The starting design is a nanobody of 121 residues directed at the helicase C-terminal domain of the ATP-dependent RNA helicase DBP3 from Ajellomyces capsulatus. All structures and outcomes here are model predictions, not experimental results.

Target sequence: RIKQIVEVVKPENKESRLLSLLNQYQRGRNAMDKVLVFCLYKKEATRIERFIRSKGFKVAGIHGDMNQTERFNSLDAFKSGSVPVLVATDVAARGLDIPAVKLVLNVTFPLTVEDYVHRIGRTGRAGSDGLAITMFTENDKALSGGLVNILKGANQDIPEALLKFG

Starting nanobody: QVQLVESGGGLVQAGGSLRLSCAASGFTISNSWIYWYRQAPGKEREWVAAISGNGDVTRYADSVKGRFTISRDNAKNTVYLQMNSLKPEDTAVYYCNVLLYEPGVGLVDYWGQGTQVTVSA

Numbering is sequential along each chain. In CDR1, W33 and Y35 lie against the target's stretch from R53 to K58, and R59 of CDR2 rests on target F57. CDR3 runs from N97, beside target K58, out to Y101 and V105 on the helix bearing target E70 and N73, then back through L107 to D109. From the framework, Y37 touches target M32 and D62 forms a salt bridge with target R27. Each candidate is made from, and compared with, the best design so far: the incumbent.

We begin with V105I in CDR3, and predicted binding holds about level. V105 hydrogen-bonds to target N73 through its backbone, whereas isoleucine only grazes that residue. The extra carbon appears to find nothing useful to touch, and the starting design remains the incumbent.

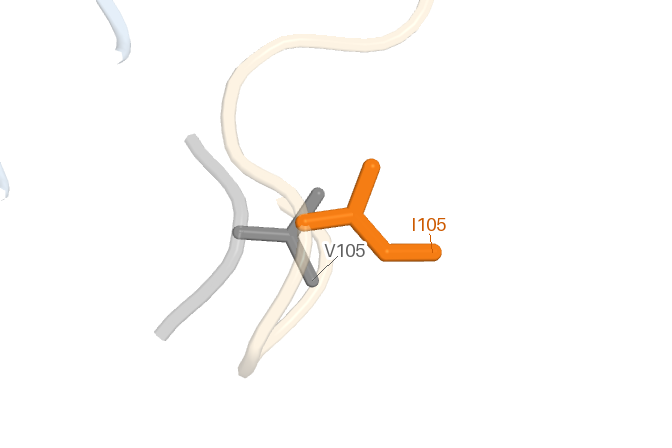
V105I with the old binder laid onto the new pose, old side chain gray and new orange; target residues, blue in these close-ups, are too distant to be drawn. These views use one predicted model apiece and draw its polar contacts as dashes; the description keeps to bonds found in a majority of the models.

Bearing R59H in CDR2, the binder is predicted to bind much less strongly. Arginine lies against target F57, but with histidine the model cannot place the nanobody reliably. A long, flexible side chain may reach that aromatic ring in a way a short one cannot. R59 stays.

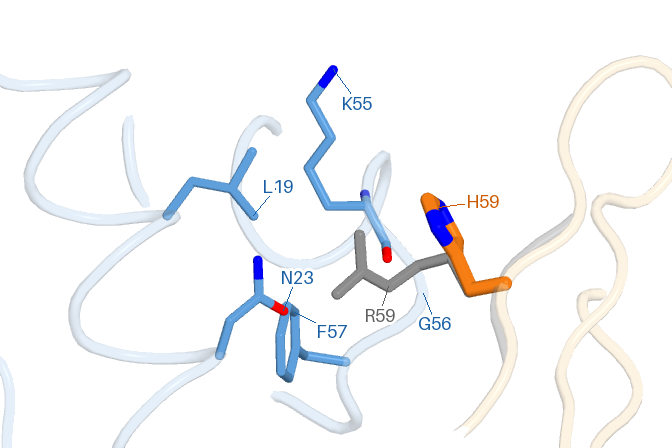
R59H laid onto the earlier pose, near target K55, G56 and F57.

Assessed next is N97F, at the base of CDR3; it falls far short of the incumbent in the predictions. Asparagine accepts a hydrogen bond from target K58. Phenylalanine cannot, and it adds considerable bulk, either of which could explain why no dependable complex emerges.

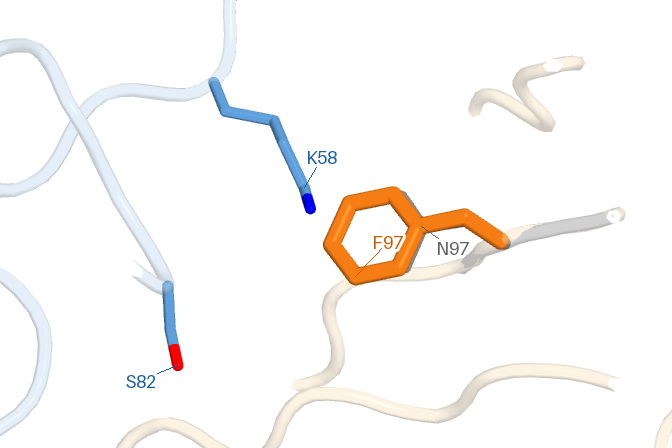
N97F laid onto the earlier pose, with target K58 and S82.

For the CDR1 pair W33L and Y35E, the predicted verdict is a severely impaired binder. W33 hydrogen-bonds to the backbone of target R53 and covers S54 through G56, while Y35 rests on target G56 and K58. With both rings replaced, the binding mode is uncertain, and we cannot say which substitution is responsible.

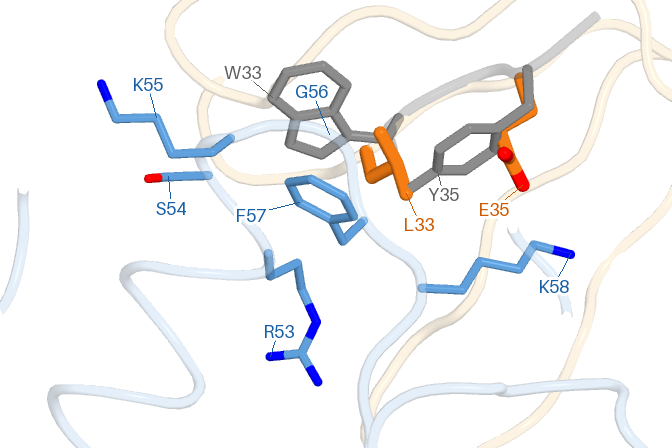
W33L and Y35E beside target residues R53 through K58.

With D109W in CDR3, predicted binding worsens sharply. Aspartate forms a salt bridge with target K58 and sits against S82; the tryptophan candidate finds no reliable position. Putting a large neutral ring where a carboxylate meets a lysine probably costs both charge pairing and fit.

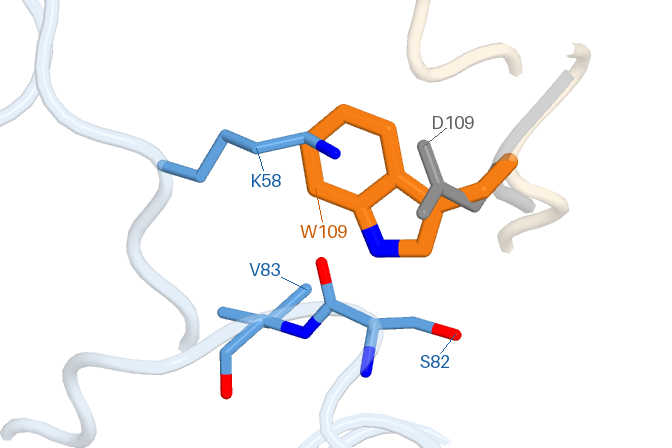
D109W laid onto the earlier pose, with target K58, S82 and V83.

Carrying L107H in CDR3, the binder is expected to bind much more strongly. Leucine simply touches target A60. Histidine keeps that contact, extends it to G61 and S74, and hydrogen-bonds to E49 and S74, with its backbone also bonding to S74. Elsewhere, binder W33 settles against target R53, and the backbone of binder G104 bonds to target E70. The site seems to suit a ring that can both pack and satisfy polar neighbors. This candidate becomes the incumbent.

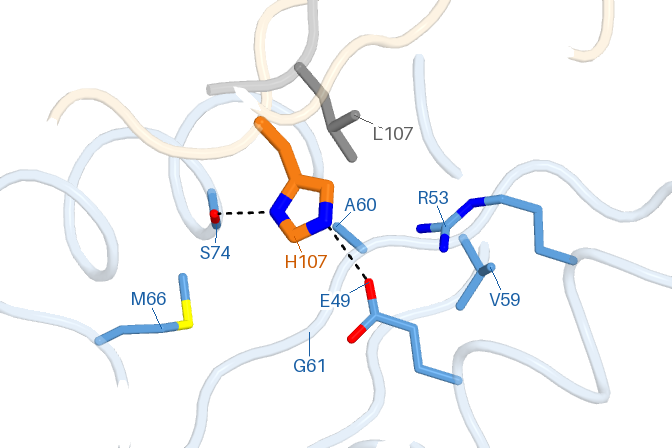
L107H among target E49, R53, A60, G61 and S74.

Assessed together, L99V and H107F underperform the new incumbent by a wide predicted margin, leaving no trustworthy pose. Valine shortens a CDR3 side chain that lies against target K58 and V83. Phenylalanine keeps a ring at 107 but lacks the nitrogens that bond to target E49 and S74. Either loss could matter.

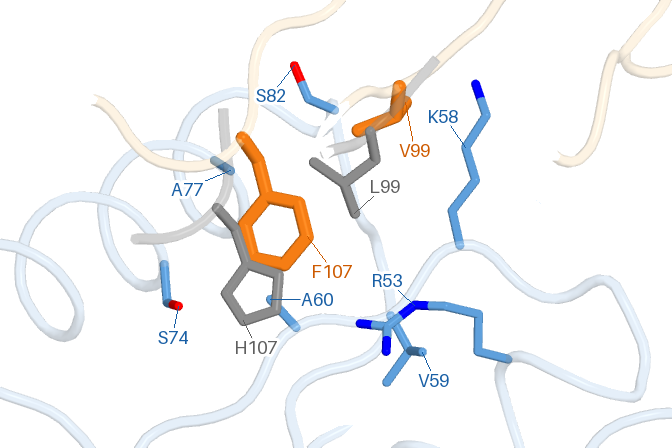
L99V and H107F, with target K58, A60 and S74 among the residues shown.

For V105L, the computed verdict is an impaired binder. The backbone bond to target N73 survives, and the changes appear elsewhere. Binder H107 gains contact with target R53 but loses A60 and its backbone bond to S74, while binder W33 parts from R53. A substitution can apparently shift its loop enough to disturb a neighbor, so valine stays.

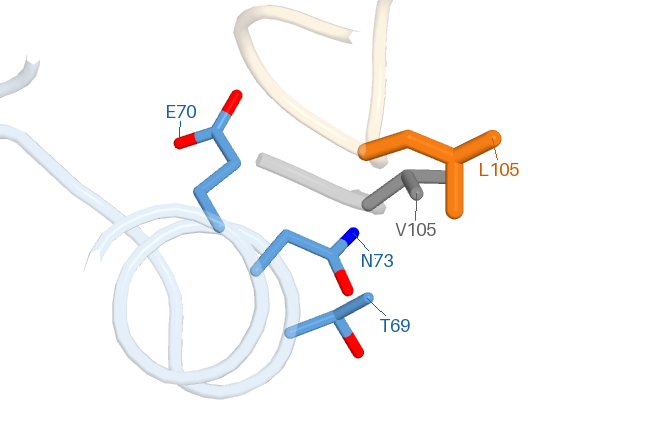
V105L beside target T69, E70 and N73.

When G104R and H107S are combined in CDR3, predicted binding deteriorates greatly. In the incumbent, the G104 backbone bonds to target E70 and H107 spans the site between target E49 and S74. The candidate has no convincing pose. Serine may be too short for that span, and arginine may restrict a turn that glycine allows, but the effects are not separable.

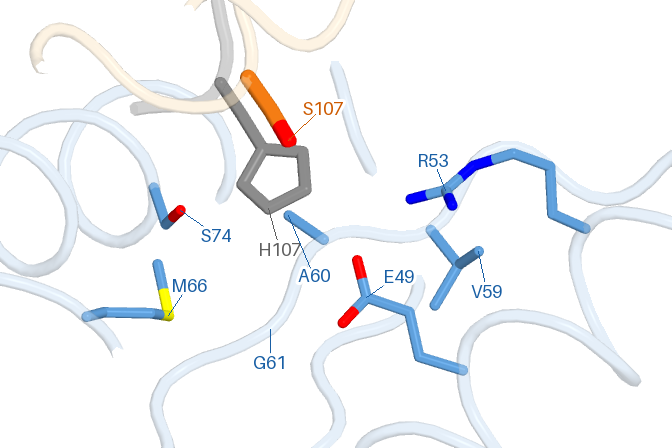
H107S near target E49, A60, G61 and S74.

Bearing W33F and R59L, the binder is modelled as binding far less strongly, with its placement unresolved. Phenylalanine lacks the ring NH that tryptophan offers to the backbone of target R53. Leucine removes an arginine that, in this incumbent, bonds to the backbone of target G56 and lies along G56 and F57. The earlier R59H result makes position 59 a plausible cause, without settling the matter.

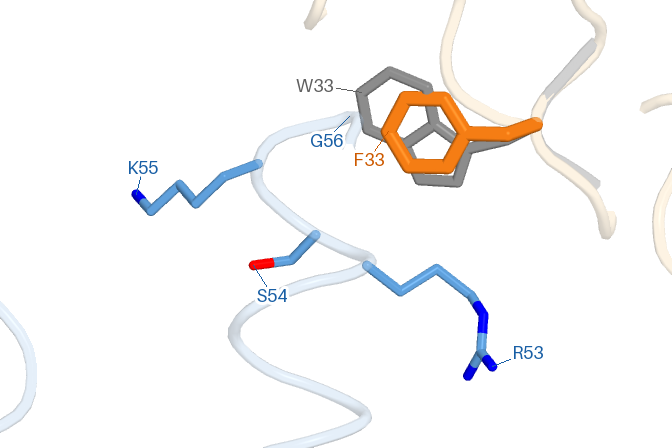
W33F laid onto the earlier pose, beside target R53 through G56.

Next we assess G106T with D109A, both in CDR3; the pair is predicted to perform far below the incumbent. G106 only skims target E70 and S74, while D109 pairs with target K58 and now hydrogen-bonds to S82. Alanine can do neither, and threonine may crowd the loop. Either could account for the lack of a credible complex.

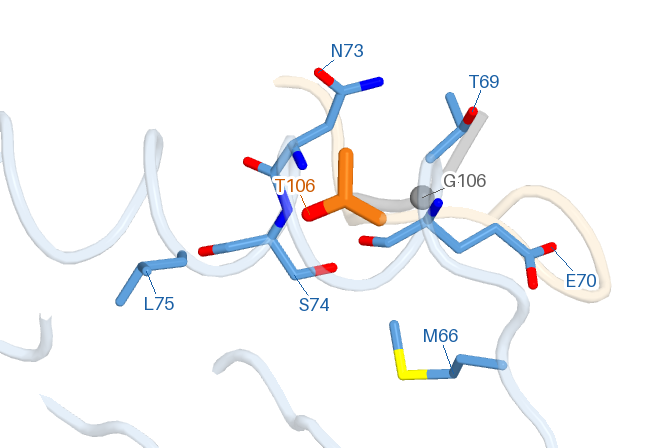
G106T laid onto the earlier pose, near target E70, N73 and S74.

For Y101Q in CDR3, the prediction is an impaired binder. Tyrosine hydrogen-bonds to target E70, whereas glutamine merely brushes E49 and R53. Binder H107 also loses its backbone bond to target S74. Polarity alone seems insufficient: the long, rigid tyrosine probably holds its hydroxyl where E70 can use it.

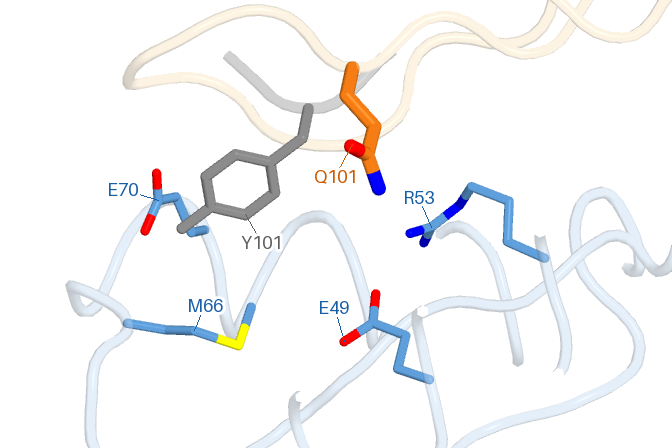
Y101Q with target E49, R53, M66 and E70.

With Y101F and H107I, predicted binding worsens. Phenylalanine still touches target E70 but has no hydroxyl to bond with it. Isoleucine retains only the contact with target A60, much like the original leucine. Both positions keep some packing and lose their hydrogen bonds, which suggests that these bonds matter, though their separate shares are unknown.

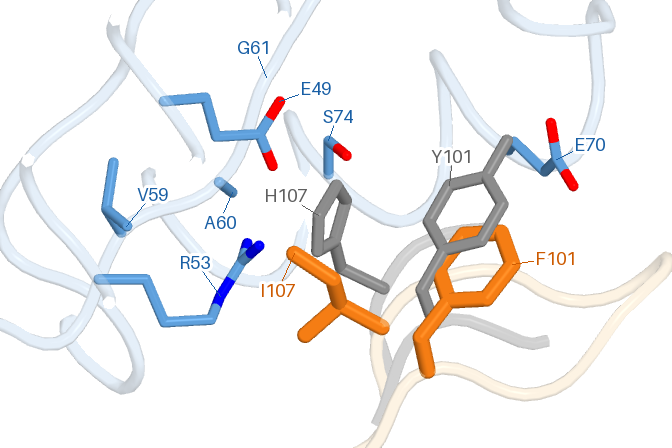
Y101F and H107I near target E49, A60, E70 and S74.

Carrying Y35S and G104R, the binder is expected to bind much less strongly, and the model cannot settle on a complex. Serine removes the CDR1 ring lying against target K58. Arginine might seem a good match for target E70, but the existing bond comes from the G104 backbone and needs no side chain. G104R again has a partner substitution, so its own effect stays open.

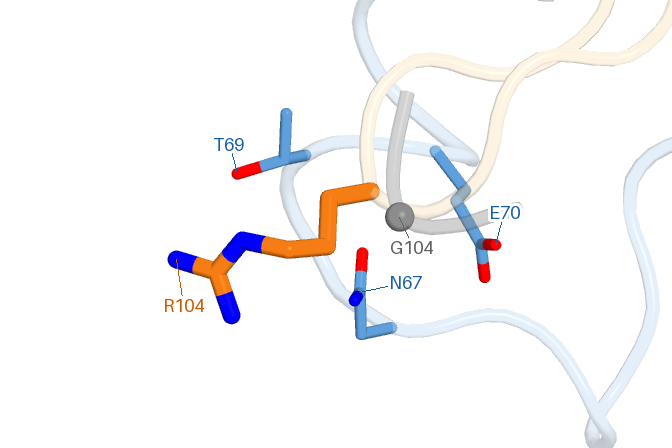
G104R laid onto the earlier pose, near target N67, T69 and E70.

Assessed alone, N97L trails the incumbent by a large predicted margin and yields no reliable pose. Leucine is close to asparagine in size but cannot accept the hydrogen bond from target K58. Taken with N97F, this points to lost polarity, more than added bulk, as the likely problem.

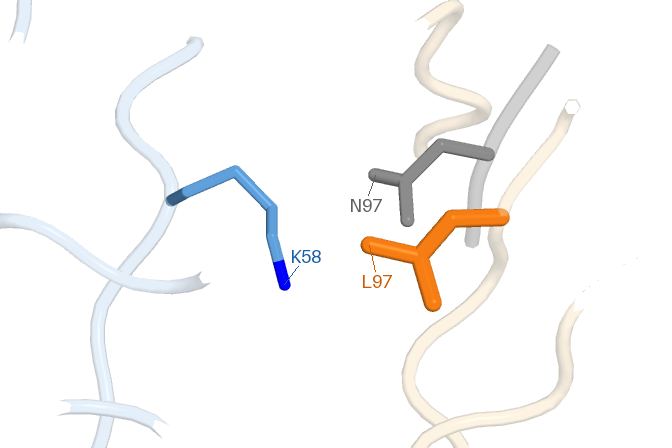
N97L beside target K58.

For W33G with D109E, the predicted verdict is a greatly improved binder. Glycine gives up the tryptophan's contacts with target R53 through G56 and makes no lasting ones of its own. Glutamate, one carbon longer than aspartate, keeps the salt bridge to target K58 and the bond to S82, and also bonds to S80 and touches V83. Binder Y35 now lies against target F57 and bonds to its backbone, and binder Y37 bonds to target K58. The Y37 contact with target M32 and the salt bridge from binder D62 to target R27 disappear. Removing the large ring may let the nanobody reseat while glutamate supplies extra reach, but neither can be credited alone. Both substitutions pass into the new incumbent.

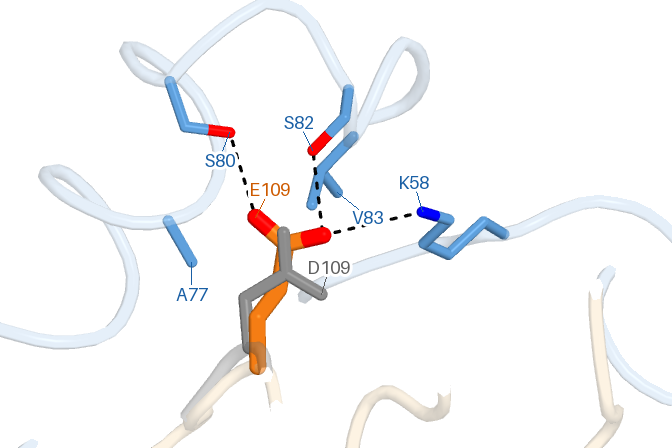
D109E with target K58, A77, S80, S82 and V83.

When Y35N and G104H are introduced, predicted binding falls steeply, and the pose becomes uncertain. Asparagine is probably too short to replace a tyrosine that bonds to the target F57 backbone and covers F57 and K58. Histidine adds bulk where the G104 backbone meets target E70. Either may be responsible, and the incumbent stands.

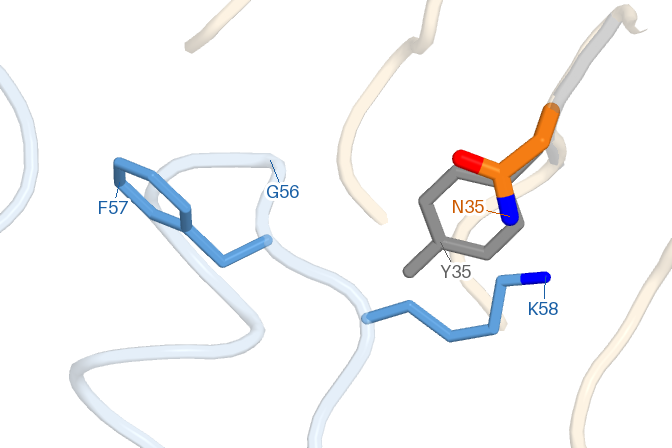
Y35N laid onto the earlier pose, with target G56, F57 and K58.

The best design overall carries W33G, L107H and D109E. It is predicted to bind far better than the starting nanobody, and its interface is modelled with confidence.

Final nanobody: QVQLVESGGGLVQAGGSLRLSCAASGFTISNSGIYWYRQAPGKEREWVAAISGNGDVTRYADSVKGRFTISRDNAKNTVYLQMNSLKPEDTAVYYCNVLLYEPGVGHVEYWGQGTQVTVSA

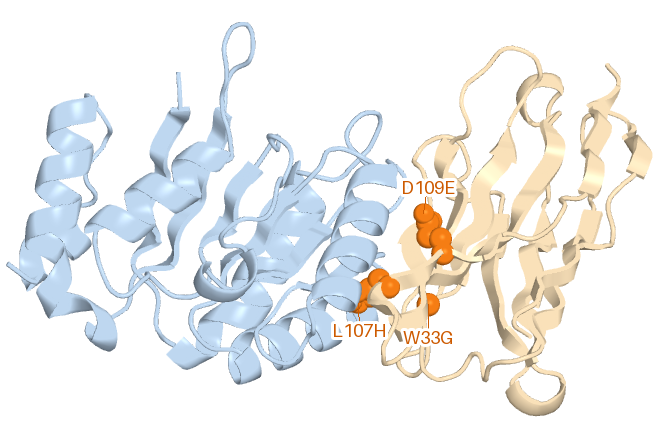
The final complex, target pale blue and binder pale orange, with side chains that differ from the start as orange spheres.

The predictions favor a binder that surrounds target K58 with complementary groups: an acid at 109, a small hydrogen-bond acceptor at N97, the hydroxyl of Y37, and packing from Y35 and L99. Glutamate at 109, paired with glycine at 33, also reaches target S80, and that design does without the original tryptophan. At 107 they favor histidine, which rests on target A60 and G61 while bonding to E49 and S74. They also favor tyrosine at 101 for target E70, and arginine at 59 for target G56 and F57.

The predictions disfavor hydrophobic residues at 97, a bulky neutral ring at 109, histidine at 59 and glutamine at 101. At 105, isoleucine brings no predicted gain and leucine a loss. Keeping Y35, L99, G104 and G106 is prudent, although they were only ever changed in pairs. Overall, this target appears to reward side chains that add well-placed hydrogen bonds to their packing, and to offer little for hydrophobic bulk alone.